Researcher: The target is a rubrerythrin diiron-binding domain-containing protein: MSLAFSPAELYNIAIAVERRGAAFYDTLARSCQTAEVQKAFLALAAVEHQHIQTFQKLLAAAPKTAGEGADSEEYAGYFKALVDSSVFNDDLATSELVTQVDSDAQALEVGIGAEKDSILFYEQLRDIIAGDASDDINRIISEEKAHLRTLVEIKNRIK

The starting design is a 64-residue minibinder: SEKEIIKKIEKLYKEAKKKSKEFYSMRGSILAILSAALLEKSEIVGMTKESLESVLKIAEKFVN

Co-folded model of the target and the binder:
């Protein structure tokens, strides 16, 4: 039995998710009214960029020929291009998110939801990636959970 | 019934695109990325029924 996606494919998917997450938090930061909330979202965006670097290192070390025979350099390039050019890059553009968020409390609720969704995604990724990468994914999950606690704490203070 | 599973994935992809345009959601983005990646790989190199089902189960967790 083979994996549905190779390690390289999964890391490219994770990079796409992280890029979307970074853009998401950057947009929330621009929608915020207070410096405290803005700084929190900017810090979260910076951590998402660090996660991209983690997955880029994992991708560079990944076997080129694993899984269901889809790891050639040409195929990997097509796969990366597909993921990078997702229609969703335009759908959550800054302008649309800004019009839907009217307060710091609402921005924090959106961010809390995004953290929960990211945690769910990385838990699924961890369950299908074997070996040494599990430690890196577990560290990312721990960071996402810490982010969730931080956003909830800020939301509770703002009232 | 690989064809049936692929139709389910196509439906999930279309739903993810629609939801992403209606309100901001990281869940929608994740679902769209997973669905698109699965459809593309299936079209280029094919995937077994077991492989398709395993990723579909993961993607469905993001549907709500």
């Amino acid at each position: 039995m083979s994996l549905a996606f190779s390690p390289a494919e999964l890391y490219n998917i994770a990079i796409a998710v992280e890029r979307r997450g970074a853009a998401f938090y950057d947009t929330l930061a621009r929608s915020c009214q207070t410096a405290e909330v803005q700084k929190a979202f900017l810090a979260l965006a910076a951590v998402e960029h660090q996660h991209i670097q983690t997955f880029q290192k994992l991708l560079a070390a990944a076997p080129k020929t694993a899984g269901e025979g889809a790891d050639s350099e040409e195929y990997a390039g097509y796969f990366k291009a597909l993921v990078d050019s997702s229609v969703f890059n335009d759908d959550l553009a800054t302008s649309e998110l800004v019009t839907q968020v009217d307060s710091d409390a609402q921005a924090l609720e959106v961010g809390i939801g995004a953290e929960k969704d990211s945690i769910l995604f990385y838990e699924q990724l961890r369950d299908i990636i074997a070996g040494d990468a599990s430690d890196d994914i577990n560290r990312i999950i721990s960071e996402e959970k810490a982010h969730l606690r931080t956003l909830v704490e800020i939301k509770n203070r703002i009232k | 019934s690989e064809k049936e599973i692929i139709k389910k994935i196509e439906k999930l992809y279309k739903e993810a695109k629609k939801k992403s345009k209606e309100f901001y959601s990281m869940r929608g983005s994740i679902l769209a990325i997973l669905s698109a990646a699965l459809l593309e790989k299936s079209e280029i190199v094919g995937m077994t029924k077991e492989s398709l089902e395993s990723v579909l189960k993961i993607a469905e967790k993001f549907v709500n």

Where do they meet?

Modeller: Binder helix 2 lies along a largely helical surface, covering hydrophobic target residues such as F5, I13, V17 and F121, with salt bridges to target D117 and E9 at either end. Binder helix 3 also meets the target, at A4, F5, L120, F121 and Q124. All structures and outcomes here are computed predictions, with no experimental test behind them.

Researcher: What does S51H, in binder helix 3, do to the starting design?

Modeller: It is predicted to diminish binding greatly. Binder S51 sits against target A4, and with histidine no reliable pose emerges. The ring may need more room than this spot offers.

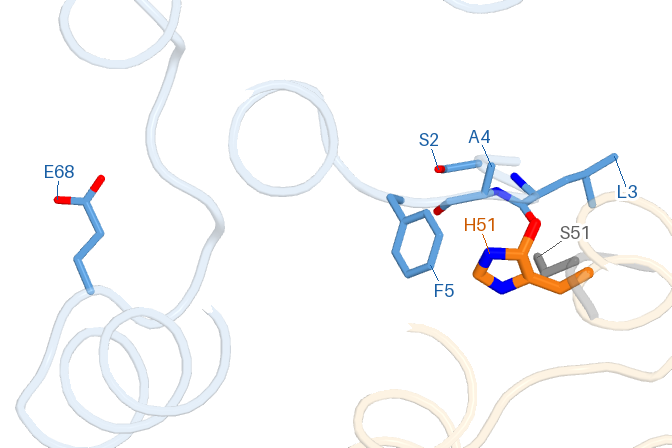
Binder S51H beside target A4, F5 and E68, with the old side chain gray, the new one orange and target residues blue. Each close-up shows one of several predicted models, with close polar atoms joined by dashes; the description keeps to bonds found in a majority of the models.

Researcher: And M26W, in helix 2?

Modeller: That is a far poorer predicted binder than the start. Binder M26 nestles among target V17, R20, G21, A114 and D117, whereas the variant cannot be placed with confidence. A broad, rigid ring probably fits badly where a flexible chain can bend.

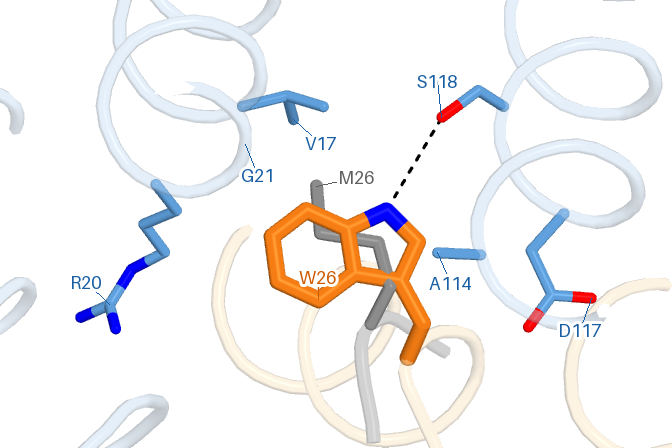
Binder M26W with target V17, R20, G21, A114 and D117.

Researcher: What about E40D, farther along that helix?

Modeller: It is expected to be a much weaker binder. Binder E40 rests on target L82, and with aspartate the pose becomes uncertain. The charge is unchanged, so shorter reach or aspartate's lower helix propensity may be responsible.

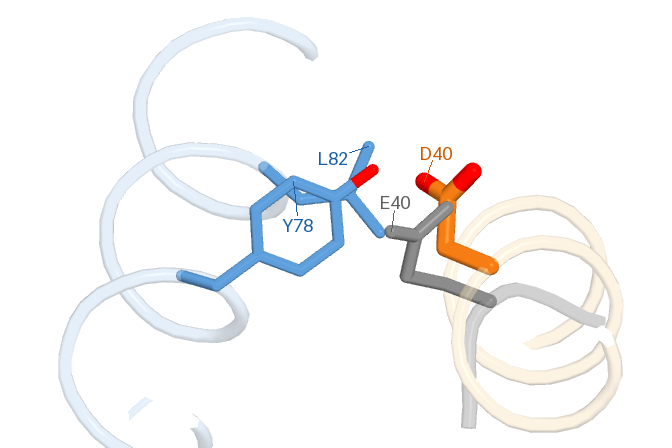
Binder E40D with target Y78 and L82.

Researcher: How does the neighbouring substitution K41N fare?

Modeller: Predicted binding diminishes sharply. Binder K41 forms a salt bridge with target E9, hydrogen-bonds to the backbone of target A4 and lies against target F5 and Y75. Short, neutral asparagine probably cannot cover those roles, and it yields no dependable pose.

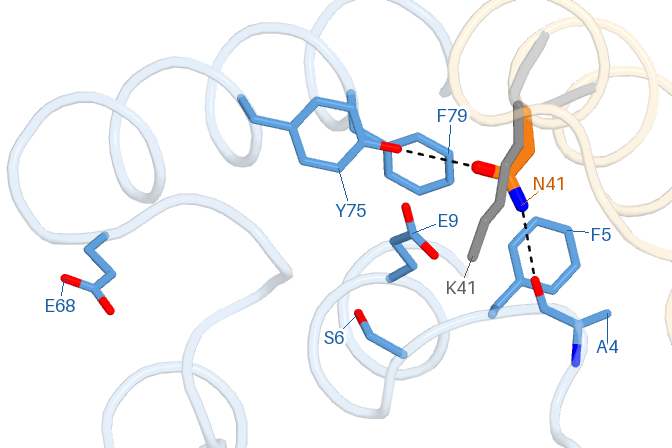
Binder K41N with target A4, F5, E9 and Y75.

Researcher: What happens with E22H in helix 1 together with Y24E in the following loop?

Modeller: The pair makes a far poorer predicted binder. The pose changes, and binder H22 meets target D102, where E22 only grazes target Q100. Binder Y24 lies against target F24 and L97, but E24 finds no lasting partner. Losing aromatic packing is a plausible cause, though neither substitution is isolated.

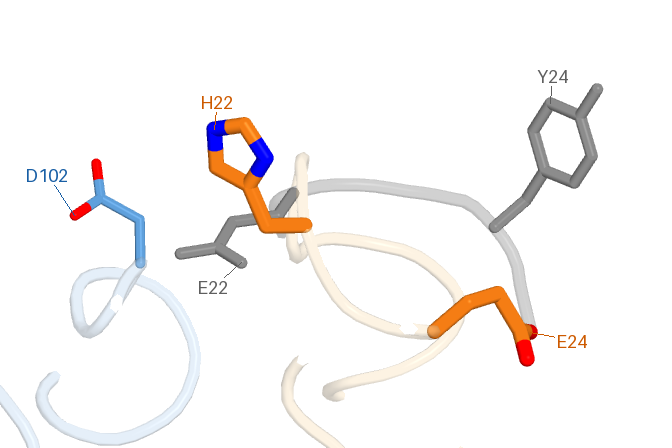
Binder Y24E and E22H with target D102, the old binder laid onto the new pose.

Researcher: And I33L with A36L, both in helix 2?

Modeller: Together they are predicted to diminish binding severely. Binder I33 touches target A16 and V17, while A36 has no consistent contact. The variant has no trustworthy pose, perhaps from altered branching at 33, added bulk at 36, or both. The start remains the running best.

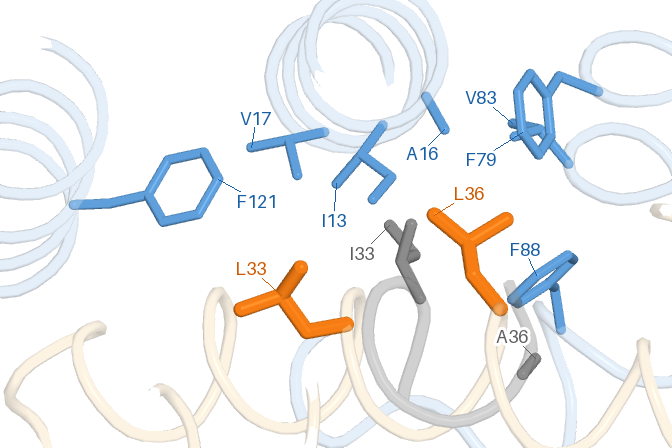
Binder I33L and A36L with target I13, A16, V17 and F88.

Researcher: What does S29N, in helix 2, do?

Modeller: It is predicted to boost binding, and joins the running best. Binder S29 only brushes target R20 and L92, whereas N29 lies against R20 and hydrogen-bonds to it. The amide's extra reach apparently suits the arginine, outweighing the contacts binder M26 loses with target V17, R20 and G21.

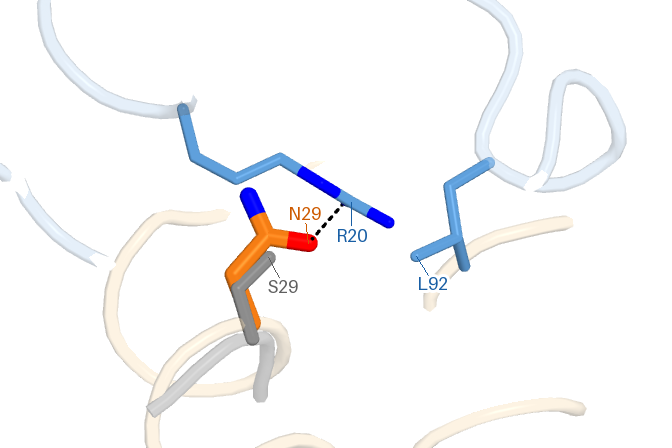
Binder S29N with target R20 and L92.

Researcher: On that background, what about F62L, near the end of helix 3?

Modeller: The variant is expected to be a much weaker binder. Binder F62 covers target L120 and F121, and leucine leaves the placement unresolved. Hydrophobicity alone seems insufficient without the ring's broad face.

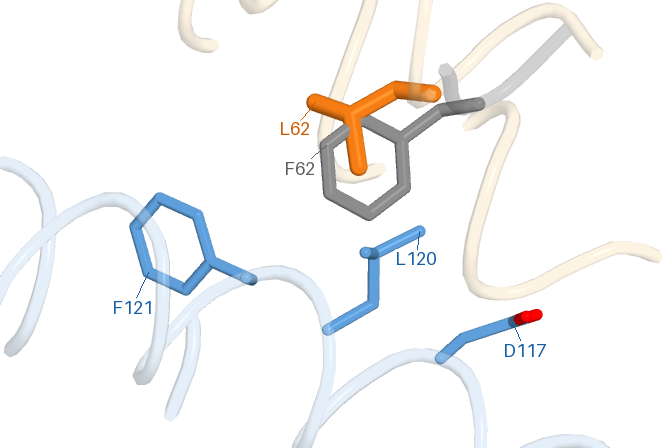
Binder F62L with target D117, L120 and F121.

Researcher: How does E40D fare with N29 present?

Modeller: Again it gives a far poorer predicted binder. Binder E40 still rests on target L82, and aspartate again produces no reliable pose, reinforcing the inference that charge alone is not enough.

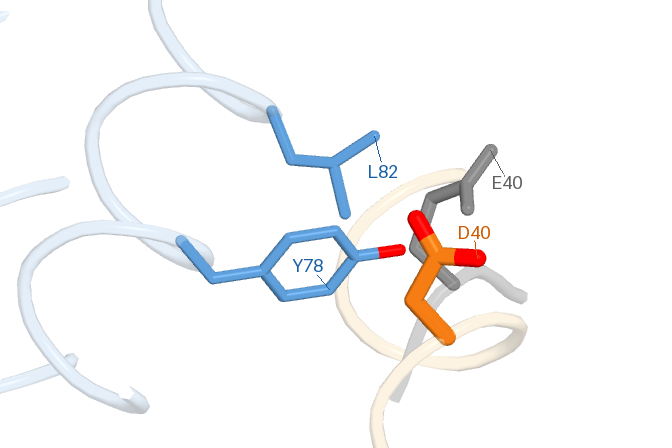
Binder E40D beside target Y78 and L82.

Researcher: And A32I with A36S, in helix 2?

Modeller: This is a better predicted binder, and both substitutions carry forward. Binder position 32 has no persistent contact just before or after the change, and position 36 gives up a faint touch on target S86. Binder I33 gains contact with target R20, but the contacts do not clearly explain the result, and neither substitution can be credited alone.

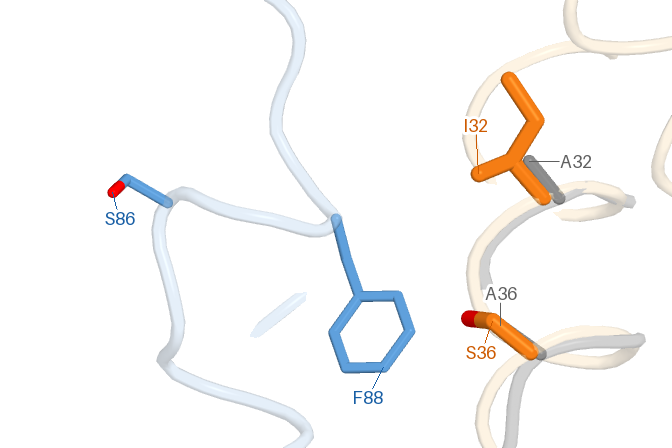
Binder A36S and A32I with target S86 and F88.

Researcher: What comes of M26R, early in helix 2?

Modeller: It is expected to be a stronger binder, and becomes the running best. Binder M26 at this stage touches target G21, F24, A114 and D117. Arginine keeps the last two, adding salt bridges to target E48 and E115 and a hydrogen bond to target S118. Its long, flexible chain seems to deliver positive charge to an acidic patch that methionine cannot exploit.

The pose also shifts. Binder I33 and L34 gain target I13, and I33 gains target F88 while leaving target R20. Binder A37 loses target I13, and binder I44 loses target Y75.

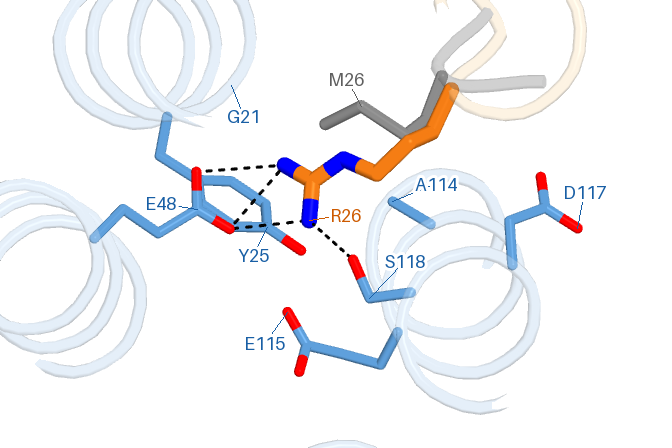
Binder M26R with target E48, A114, E115, D117 and S118.

Researcher: What about S20I in helix 1 with K41Y in helix 2?

Modeller: They are predicted to diminish binding greatly. Binder S20 only skims target L97, while K41 pairs with target E9, hydrogen-bonds to the target backbone at A4 and E68, and lies along target F5 and Y78. The variant cannot be reliably placed. Losing lysine's charge would fit the K41N trial, though S20I may contribute.

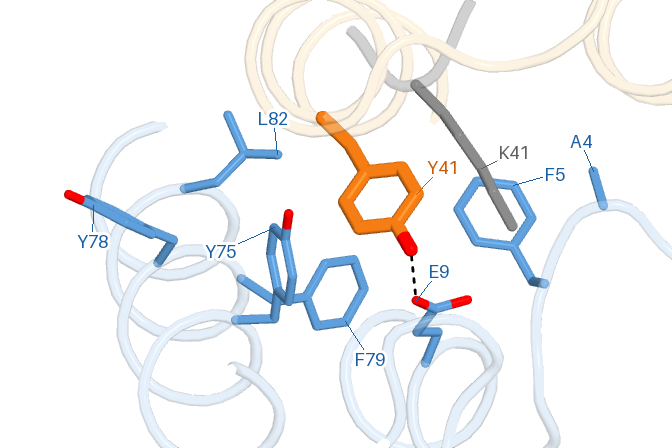
Binder K41Y with target A4, F5, E9 and Y78.

Researcher: And R26F with N29E, in helix 2?

Modeller: That is a far poorer predicted binder than the running best. Binder F26 settles against target V17, R20, G21 and A114, without arginine's links to target E48, E115 and S118. Binder E29 trades the hydrogen bond to target R20 for a salt bridge and touches target L92. Elsewhere, binder F23 and Y24 gain contacts while L34, A37 and K41 lose some. The gains apparently fail to compensate, but the two substitutions' effects cannot be separated.

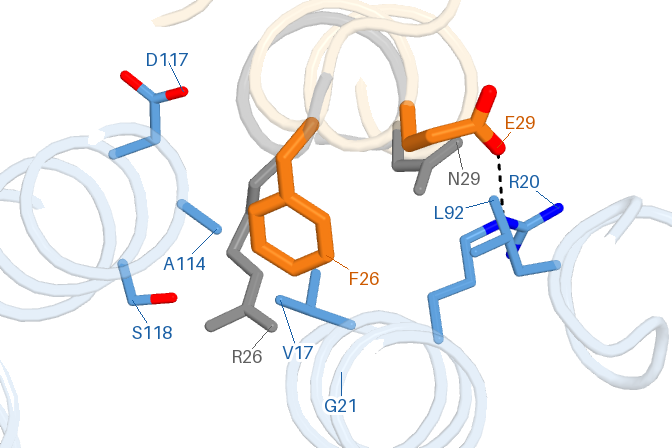
Binder R26F and N29E with target V17, R20, L92 and A114.

Researcher: How about R26K in helix 2 with F62D in helix 3?

Modeller: The result is expected to be a much weaker binder. No dependable pose remains. Lysine keeps the charge but may not reproduce arginine's bonds to target E48, E115 and S118, while aspartate would put charge against hydrophobic target L120 and F121. Given F62L, the change at 62 could suffice, so lysine's own effect is unknown.

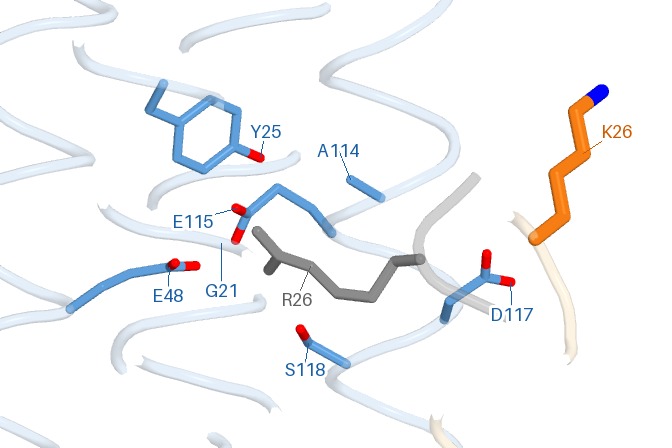
Binder R26K with target E48, E115 and S118, the variant laid onto the earlier design's pose.

Researcher: What does R27E, in helix 2, do?

Modeller: It is predicted to diminish binding sharply. Binder R27 lies against target D117, holding it through a salt bridge and a backbone hydrogen bond. With glutamate the pose is uncertain, probably because like charges would face each other.

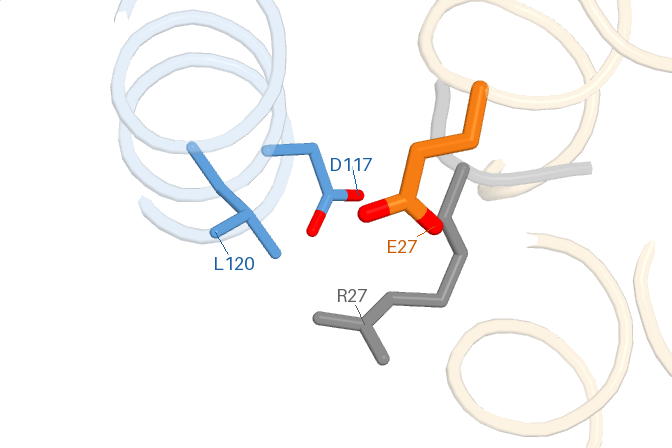
Binder R27E with target D117 and L120, the variant laid onto the earlier design's pose.

Researcher: And E50L, in helix 3?

Modeller: A far poorer predicted binder results. Binder E50 touches target M1, and leucine gives no convincing placement. That contact does not explain so large an effect.

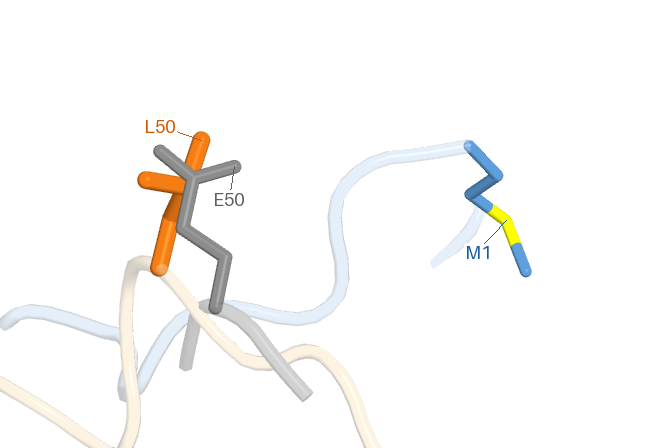
Binder E50L with target M1.

Researcher: What about F23I, in the loop after helix 1?

Modeller: It is expected to be a much weaker binder. Binder F23 only grazes target L97, yet isoleucine leaves the pose unresolved. The ring might support the binder's own loop, but the target contacts offer little explanation.

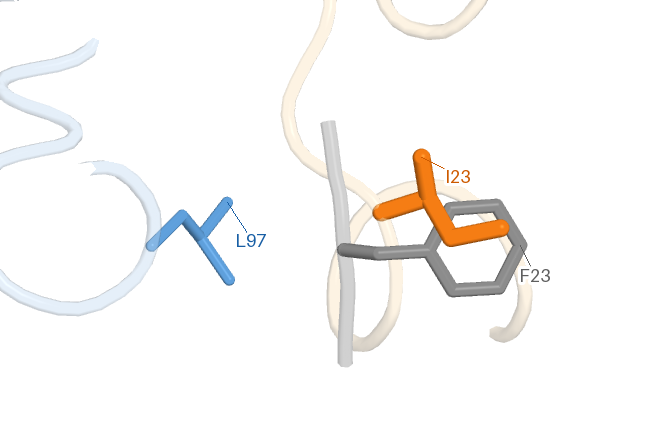
Binder F23I with target L97, the variant laid onto the earlier design's pose.

Researcher: And Y24L, in the same loop?

Modeller: Predicted binding diminishes greatly. Binder Y24 lies against target F24 and V110. Leucine keeps target F24, exchanges V110 for target T27 and L28, and makes a backbone hydrogen bond to target Q100. Binder I33, A37 and E50 also gain contacts, but binder L34 loses target I13, A37 loses target L82, and K41 loses its bond to target E68. The aromatic ring may help seat the whole helix.

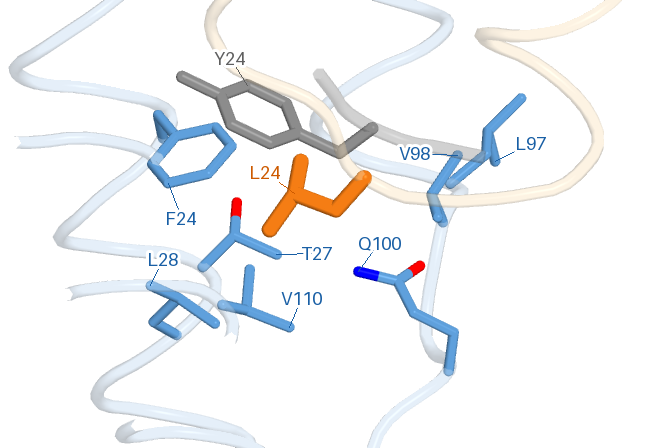
Binder Y24L with target F24, T27, L28, Q100 and V110.

Researcher: Which design is best overall?

Modeller: The one carrying M26R, S29N, A32I and A36S, a far better predicted binder than the start, with a confidently modelled interface: SEKEIIKKIEKLYKEAKKKSKEFYSRRGNILIILSSALLEKSEIVGMTKESLESVLKIAEKFVN

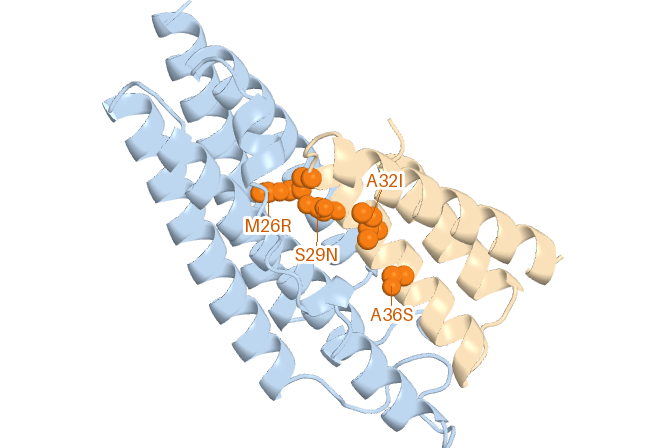
The whole final complex, with the target pale blue, the binder pale orange and side chains that differ from the start as orange spheres.

Researcher: What does this target want from a binder?

Modeller: The predictions favor a hydrophobic helix face with positive anchors at both ends. Binder I30, I33, L34, A37 and L38 cover the target strip that includes F5, I13, V17, F88 and F121. At one end, binder R26 reaches target E48, E115 and S118, binder R27 pairs with target D117, and binder N29 offers an amide to target R20. At the other, binder K41 engages target E9 and nearby backbone.

They also favor aromatic rings on the flanks, with binder Y24 against target F24 and V110, and binder F62 against target L120 and F121. Binder I32 and S36 are supported only as a pair, while F23 and E50 are worth keeping for reasons their contacts leave unclear.

On the binder, the predictions argue against aromatic rings at 26, negative charge at 27, shorter side chains at 40 or 41, and histidine in place of the small serine at 51. Leucine is a poor predicted stand-in for either flanking ring, even where it brings new contacts.